The target was SsrA-binding protein: MRIADNKKAIFNYHIEERFEAGMVLEGWEVKSVREGKVQLTDGYVVIRGGELFIIGCQINPLGTASTHVRPDSVRTKKLLMHKDEIRRLVGKVEQKGFTLVPLNMHWKAGKVKCEIGLAKGKGEHDKRDTIKDREGKREVERAMKSRSR

The starting binder was a nanobody, with residues numbered sequentially: DVQLVESGGGLVQPGGSLRLSCAASGRTISDYTMGWFRQAPGKAREFVVAISDNGKTYDAVSLEGRFTISRDNAKNTVYLQINSLRPEDTAVYYCASFRGGYWKFVGEPIVYLYWGQGTLVTVSS

Predicted structure:
């Protein structure tokens, strides 16, 4: 069952291959996902240390969290994929300069899954935005280093 | 696989200038976005400047244009020119690289796949 689609990615990229990954979510995020509170349009997937992460994936919290909890709607989230599959993906990304993007999120066997696309742009994407806008709005933090509750 | 080695760090007086080098090996860097980050003692690693494979540059605005990146693909090397040095520029400077269309997140360390060991810049009288 579909949770969210990244229609912008399909419009802007040629998708060479598709891969399915699990997602490591916090309990409050799972609740938000059930209500469809997900935005994928600014999402990207990165490989670091032989692992996959999704950045820019927005999951908005439901209602007011407890007074001692600060949910981060755009925290970096870990994706789950078999190690040998990640190695093949690394080779393709490194040799051909593909970009990894989330295409959708969906339910499968009661678990949240993310379909990832190996993407090549249909046109040149060039960003001249200053880094100040990012520093003033938010900082992307790694899930394993930066969680504080 | 890309190996990055920074050099050119050292002790410099305030108001001075310094040029750092990042020599790459293993692959040519012509298709890579190359970036410089720095980490002062007790602080988080912060973005300084980057240059994409097509030559576009991305600057941390808080650094007021004092940092200039350039690349020499023939030498497989990237440079960081630091002008008007201040004591707060004291840090370990890291070279890093990535490929692909992650330019929206060019200031985020997580998008960089390969990192150098760093070179220390100390600014004091």
């Amino acid at each position: 069952m579909r949770i969210a689609d990244n229609k912008k990615a399909i419009f802007n990229y040629h998708i060479e291959e598709r891969f399915e990954a699990g997602m490591v979510l916090e309990g409050w995020e799972v609740k938000s996902v059930r209500e469809g509170k997900v935005q994928l349009t600014d999402g990207y997937v990165v490989i670091r240390g032989g692992e996959l992460f999704i950045i820019g994936c927005q999951i908005n919290p439901l209602g007011t969290a407890s007074t001692h909890v600060r949910p981060d709607s755009v925290r970096t989230k870990k994706l789950l994929m078999h190690k040998d599959e990640i190695r093949r993906l690394v080779g393709k990304v490194e040799q051909k300069g593909f970009t990894l993007v989330p295409l959708n999120m969906h339910w499968k066997a009661g678990k949240v899954k993310c379909e990832i696309g190996l993407a090549k742009g249909k046109g040149e994407h060039d960003k001249r935005d200053t880094i100040k806008d990012r520093e003033g709005k938010r900082e992307v933090e790694r899930a394993m280093k930066s969680r504080s509750r | 696989d890309v190996q990055l080695v920074e050099s050119g760090g050292g002790l410099v007086q305030p108001g001075g200038s310094l040029r750092l080098s990042c020599a790459a090996s293993g692959r040519t860097i012509s298709d890579y976005t190359m970036g410089w980050f720095r980490q002062a003692p007790g602080k988080a690693r912060e973005f300084v400047v980057a240059i994409s494979d097509n030559g576009k540059t991305y600057d941390a605005v808080s650094l007021e244009g004092r940092f200039t990146i350039s690349r020499d693909n023939a030498k497989n090397t990237v440079y960081l020119q630091i002008n008007s040095l201040r004591p707060e520029d004291t840090a370990v400077y890291y070279c890093a690289s990535f490929r692909g269309g992650y330019w929206k997140f060019v200031g985020e360390p997580i998008v960089y796949l390969y990192w150098g060991q760093g070179t220390l810049v100390t600014v004091s009288s």

All structures and effects on binding described here were computed, not measured.

## Variant 1: W103S

In the binder's CDR3, Trp103 only grazed the target's His125. With serine in its place, predicted affinity was lower. Ser103 made no steady contact, the pose shifted, and the binder's Lys56 left the target's Arg128. The large ring may have helped position the loop.

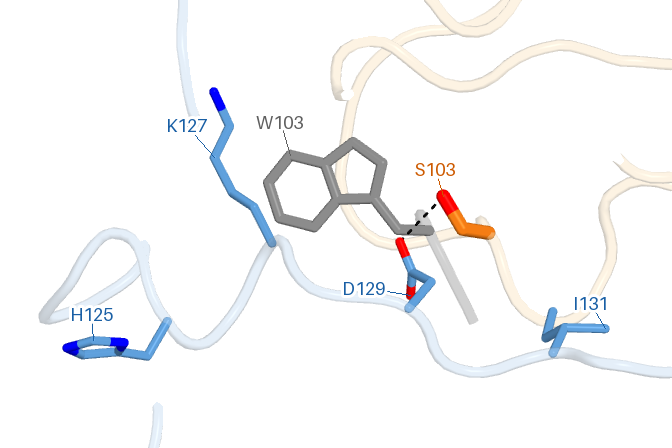
W103S near target His125 and Lys127, with the old side chain gray, the new one orange and target residues blue, as in all close-ups. The close-ups each come from a single predicted structure, whose polar contacts are dashed; only those that persist from model to model count as bonds in the text.

## Variant 2: K56N

Lys56, in CDR2, packed against the target's Arg128. Replacing it left predicted binding essentially unchanged. Asn56 had no steady partner, but in the shifted pose the binder's Thr57, Tyr58 and Phe105 reached target Lys137, Val140 and Arg147, respectively, perhaps offsetting the loss. The starting design remained the parent.

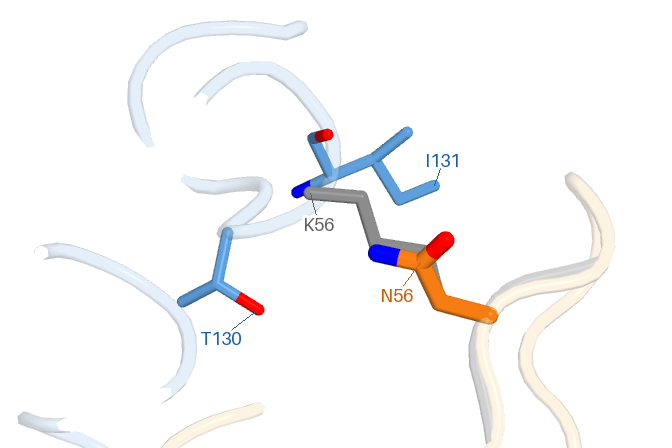
K56N near target Thr130 and Ile131, with the parent superposed on the new pose.

## Variant 3: F105G/Y114F

In CDR3, Phe105 lay against the target's Tyr44, Ile55 and Gly56, and Tyr114 against its Glu94. Predicted binding was greatly reduced, and the complex could not be modelled confidently. Losing the ring at 105 probably removed hydrophobic packing, although the hydroxyl lost at 114 may also have mattered.

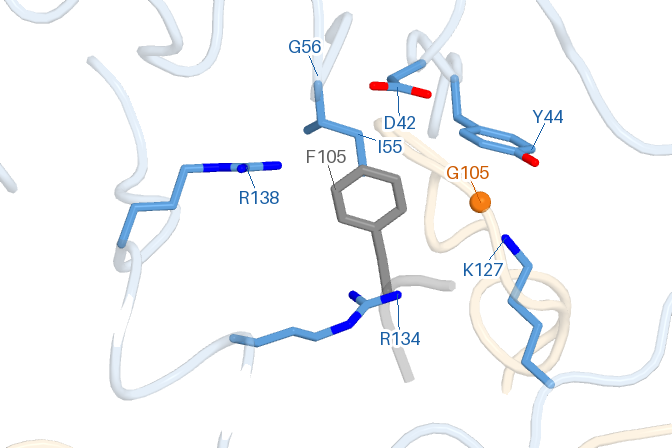
F105G on the parent's pose, near target Tyr44, Ile55 and Gly56.

## Variant 4: V106S

Val106, also in CDR3, had no steady contact with the target. The serine variant had much lower predicted affinity and no reliable pose. The contacts did not explain this, though valine may have supported the loop's shape.

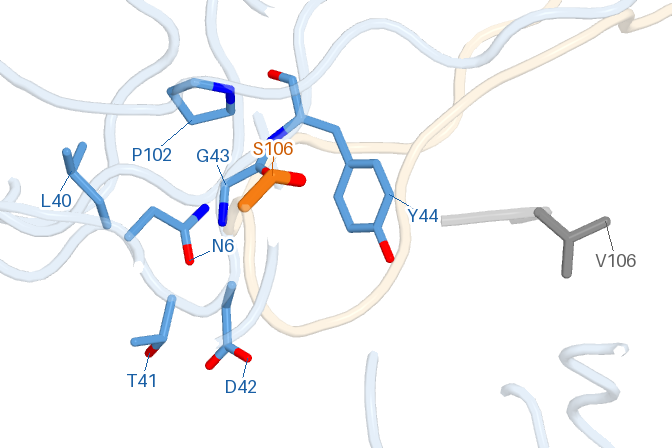
V106S on the parent's pose, near target Asp42 and Tyr44.

## Variant 5: Y102D

Tyr102 of CDR3 packed against target Tyr44, Val45, Val46 and Thr99 and hydrogen-bonded to the backbone of Val45 and Leu100. Aspartate sharply reduced predicted binding, leaving the binder's placement uncertain. A short, charged side chain probably could neither cover this largely nonpolar strand surface nor reach the same backbone groups.

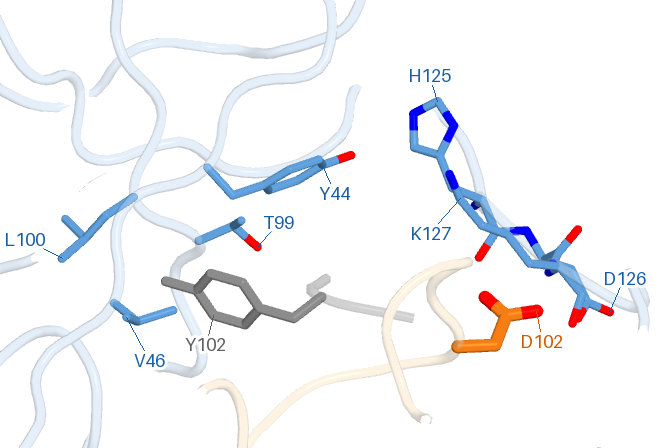
Y102D on the parent's pose, near target Tyr44, Val46, Thr99 and Leu100.

## Variant 6: F105Y

This mutation added a hydroxyl to the ring resting on target Tyr44, Ile55 and Gly56. Predicted binding improved, and the variant became the parent. Tyr105 kept all three contacts and hydrogen-bonded to the backbone of target Asp42, which likely explained the gain. As the pose shifted, the binder's Tyr58 met target Ile131, while its Lys56 left Arg128.

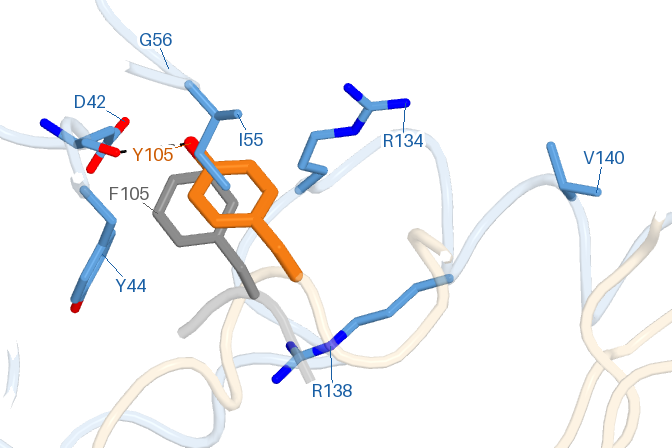
F105Y beside target Asp42, Tyr44, Ile55 and Gly56.

## Variant 7: G100A

Gly100 of CDR3 lightly touched the target's Gly97, Phe98 and Thr99. With alanine, predicted affinity was far lower. Ala100 still brushed the last two, but the binder moved. Its Arg99 gained contact with target Lys96, while Tyr58 left Ile131 and Tyr102 lost its hydrogen bond to Leu100. The loop may have needed glycine's small size or flexibility to seat Tyr102.

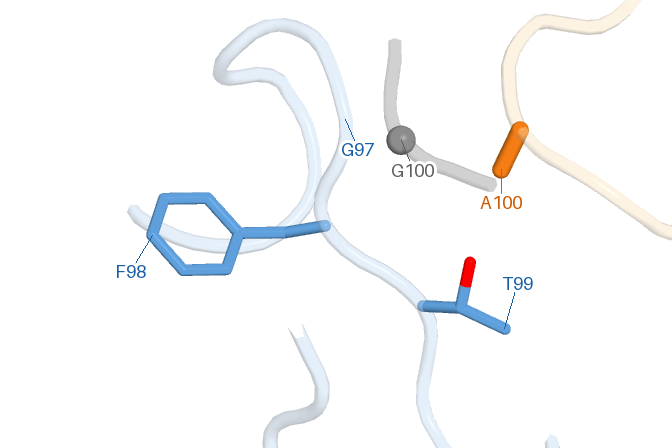
G100A beside target Gly97, Phe98 and Thr99.

## Variant 8: Y58L/V106L

In this parent, Tyr58 of CDR2 and Val106 of CDR3 both packed against target Ile131. The two leucines greatly reduced predicted binding. Leu58 contacted target Ile131, Lys137 and Val140, whereas Leu106 only skimmed Ile131. Contacts formed elsewhere in the altered pose, but the binder's Arg99 lost a hydrogen bond to the target's Gln95 backbone, and its Trp103 left Glu124. The new packing apparently did not compensate, and neither mutation could be singled out.

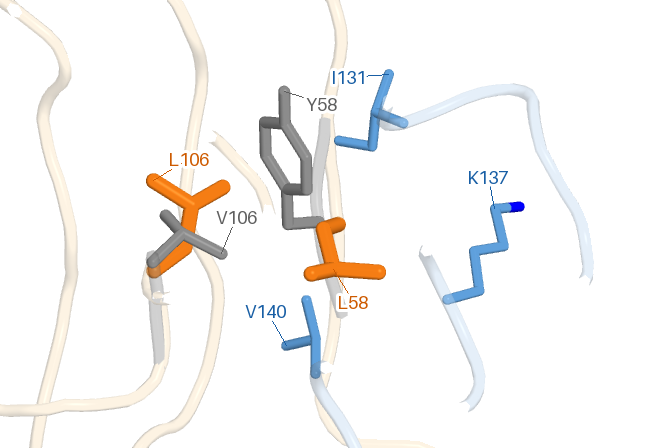
Y58L/V106L near target Ile131, Lys137 and Val140, with the parent superposed on the new pose.

## Variant 9: S52M/I110T

Ser52 of CDR2 made slight contact with target His125, and Ile110 of CDR3 packed on target Val46 and Phe53. Predicted affinity was much lower, and no dependable pose emerged. The smaller, more polar threonine probably suited this hydrophobic patch poorly, but the bulkier methionine could also have interfered.

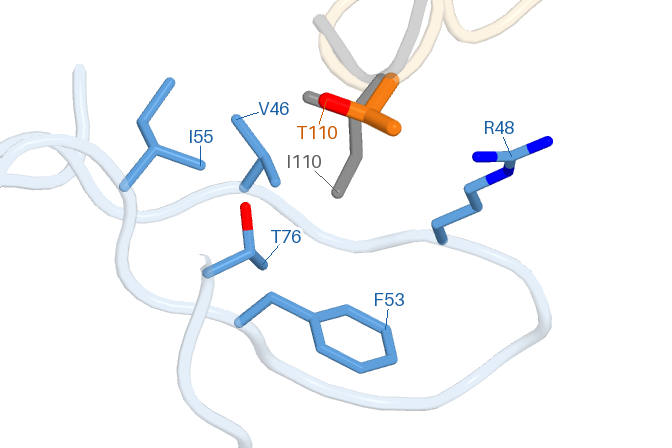
I110T on the parent's pose, near target Val46, Phe53 and Ile55.

## Variant 10: Y105V

Tyr105 covered target Tyr44, Ile55 and Gly56 and bonded to the Asp42 backbone. Valine caused a large drop in predicted affinity, with no trustworthy model of the complex. Hydrophobicity alone seemed insufficient, since valine lacked both the ring's reach and its hydroxyl.

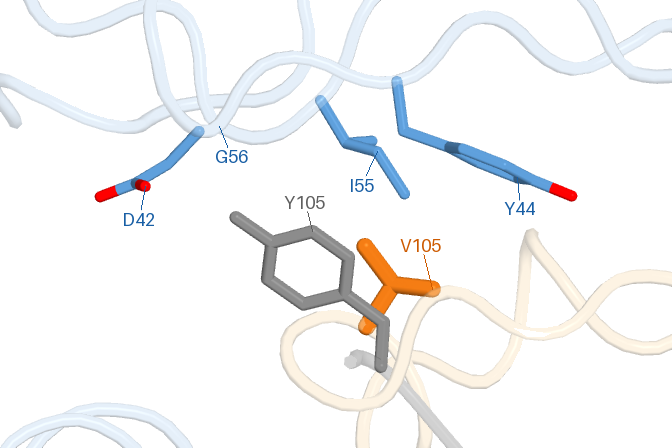
Y105V near target Asp42, Tyr44, Ile55 and Gly56.

## Variant 11: W103Y/L113Q

In the parent's CDR3, Trp103 packed on target Glu124 and His125, and Leu113 on target Glu94. Predicted affinity was higher, and both mutations were carried forward. Tyr103 packed against and hydrogen-bonded to target Lys122, while Gln113 only grazed Glu94. The pose shifted, costing the binder's Arg99 its bond to the Gln95 backbone. The Lys122 interaction was a plausible source of the gain, but neither mutation was tested alone.

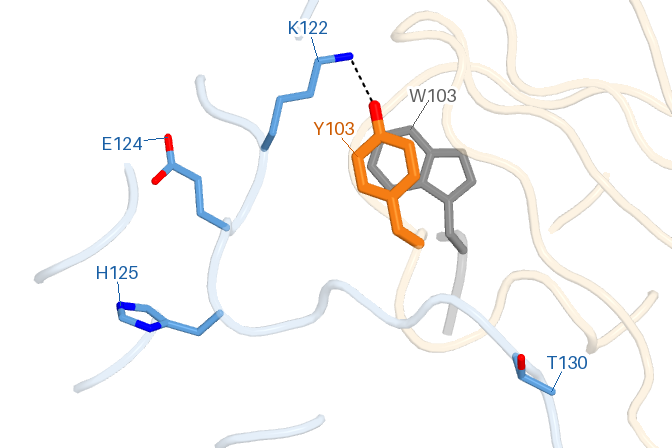
W103Y near target Lys122, Glu124 and His125.

## Variant 12: Y105W

Here Tyr105 packed on target Tyr44 and Ile55 and retained its bond to the Asp42 backbone. Predicted binding was strongly reduced with tryptophan. Trp105 kept these interactions and also packed on Asp42 and Gly56. In the shifted pose, the binder's Val111 and Tyr112 gained backbone hydrogen bonds to target Arg48, while its Ile110 left Ile55. The contacts did not readily explain so large a loss, though the bigger ring may have displaced the loop.

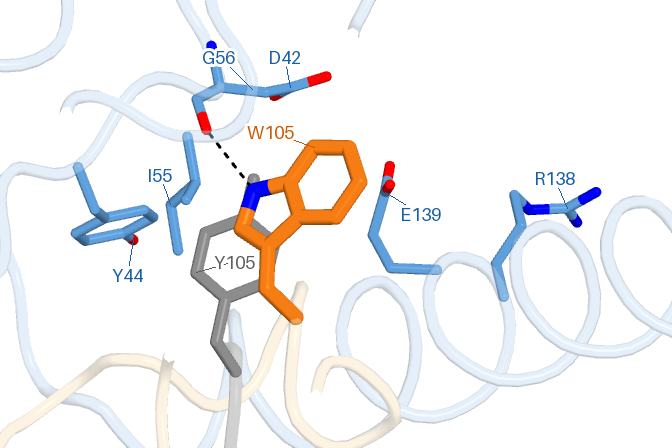
Y105W beside target Asp42, Tyr44, Ile55 and Gly56.

## Variant 13: D31P

Asp31, in CDR1, had no lasting contact with the target. Proline made little difference to predicted affinity, and the parent was kept. Pro31 also lacked a partner. The pose shifted and the binder's Arg27 formed a salt bridge with target Glu94, without apparent benefit.

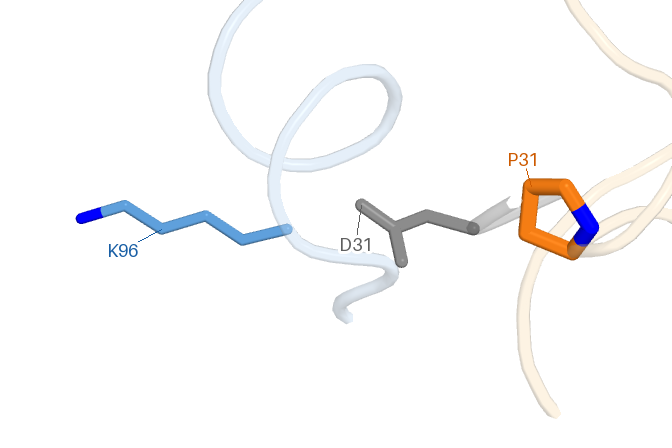
D31P near target Lys96.

## Variant 14: D31L

The same unengaged aspartate was changed to leucine. Predicted binding stayed about level, and the mutation was not retained. Despite a shift in pose, Leu31 made no steady contact, suggesting that this position lay outside the working interface.

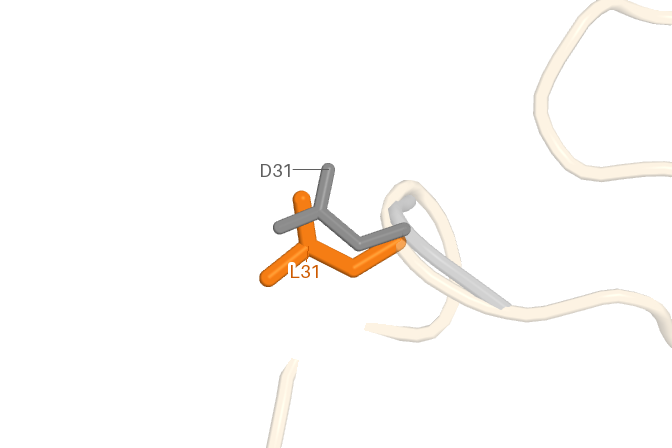
D31L with the parent superposed on the new pose and no target residue close enough to draw.

## Variant 15: D59N/I110T

Asp59 of CDR2 had no steady target contact, whereas Ile110 packed on target Val46, Phe53 and Ile55 and bonded through its backbone to Arg48. Predicted affinity was far lower. Asn59 remained unengaged, and Thr110 only brushed Val46, Arg48 and Ile55. In the shifted pose, the binder's Arg99 regained its Gln95 bond and Tyr102 packed on Val45. Both variants containing I110T fared poorly, suggesting that the lost hydrophobic packing mattered, although this mutation was never isolated.

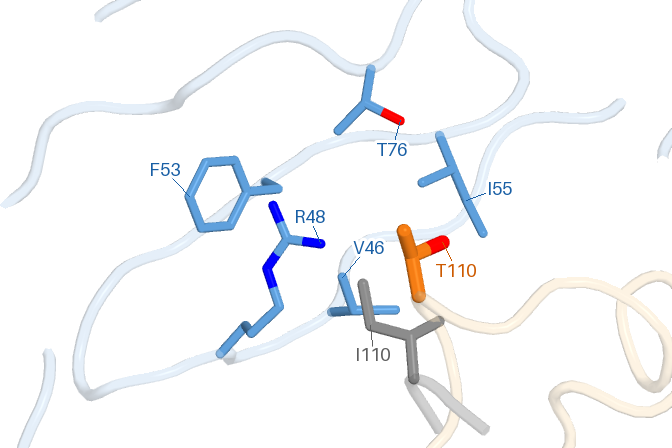
I110T near target Val46, Arg48, Phe53 and Ile55.

## The final design and the target's preferences

The best design was variant 11, which combined W103Y/F105Y/L113Q. It had a confidently modelled interface and much higher predicted affinity than the starting nanobody.

Its sequence was: DVQLVESGGGLVQPGGSLRLSCAASGRTISDYTMGWFRQAPGKAREFVVAISDNGKTYDAVSLEGRFTISRDNAKNTVYLQINSLRPEDTAVYYCASFRGGYYKYVGEPIVYQYWGQGTLVTVSS

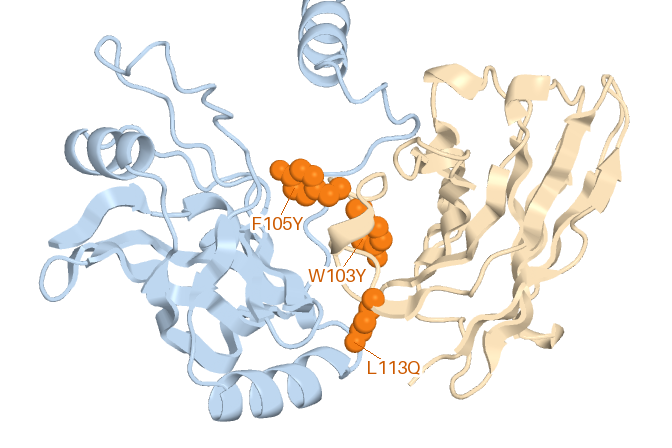
The final complex, with the target pale blue, the binder pale orange and side chains differing from the start shown as orange spheres.

The predictions favored a CDR3 that covered the target's nonpolar strand surface and hydrogen-bonded around its edges. Tyrosine suited binder position 102, packing on Tyr44, Val46 and Thr99 and bonding to the target backbone. It was also the best residue tried at 105, joining packing on Tyr44 and Ile55 to a bond with the Asp42 backbone. Position 110 appeared to need a hydrophobic side chain such as isoleucine against Val46, Phe53 and Ile55, with the binder's Val111 alongside.

Around this core, the favored design paired binder Tyr103 and Asp53 with target Lys122, binder Lys104 with Asp42, and binder Arg99 and Tyr114 with Glu94. The backbone of its Gly101 bonded to target Thr99. Positions 31 and 56 tolerated the substitutions tried, without gain.

The predictions argued against aspartate at 102, serine at 103, valine or tryptophan at 105 and, less certainly, threonine at 110. They also favored keeping the binder's Gly100 and Val106, where small changes were costly even though direct contact was limited.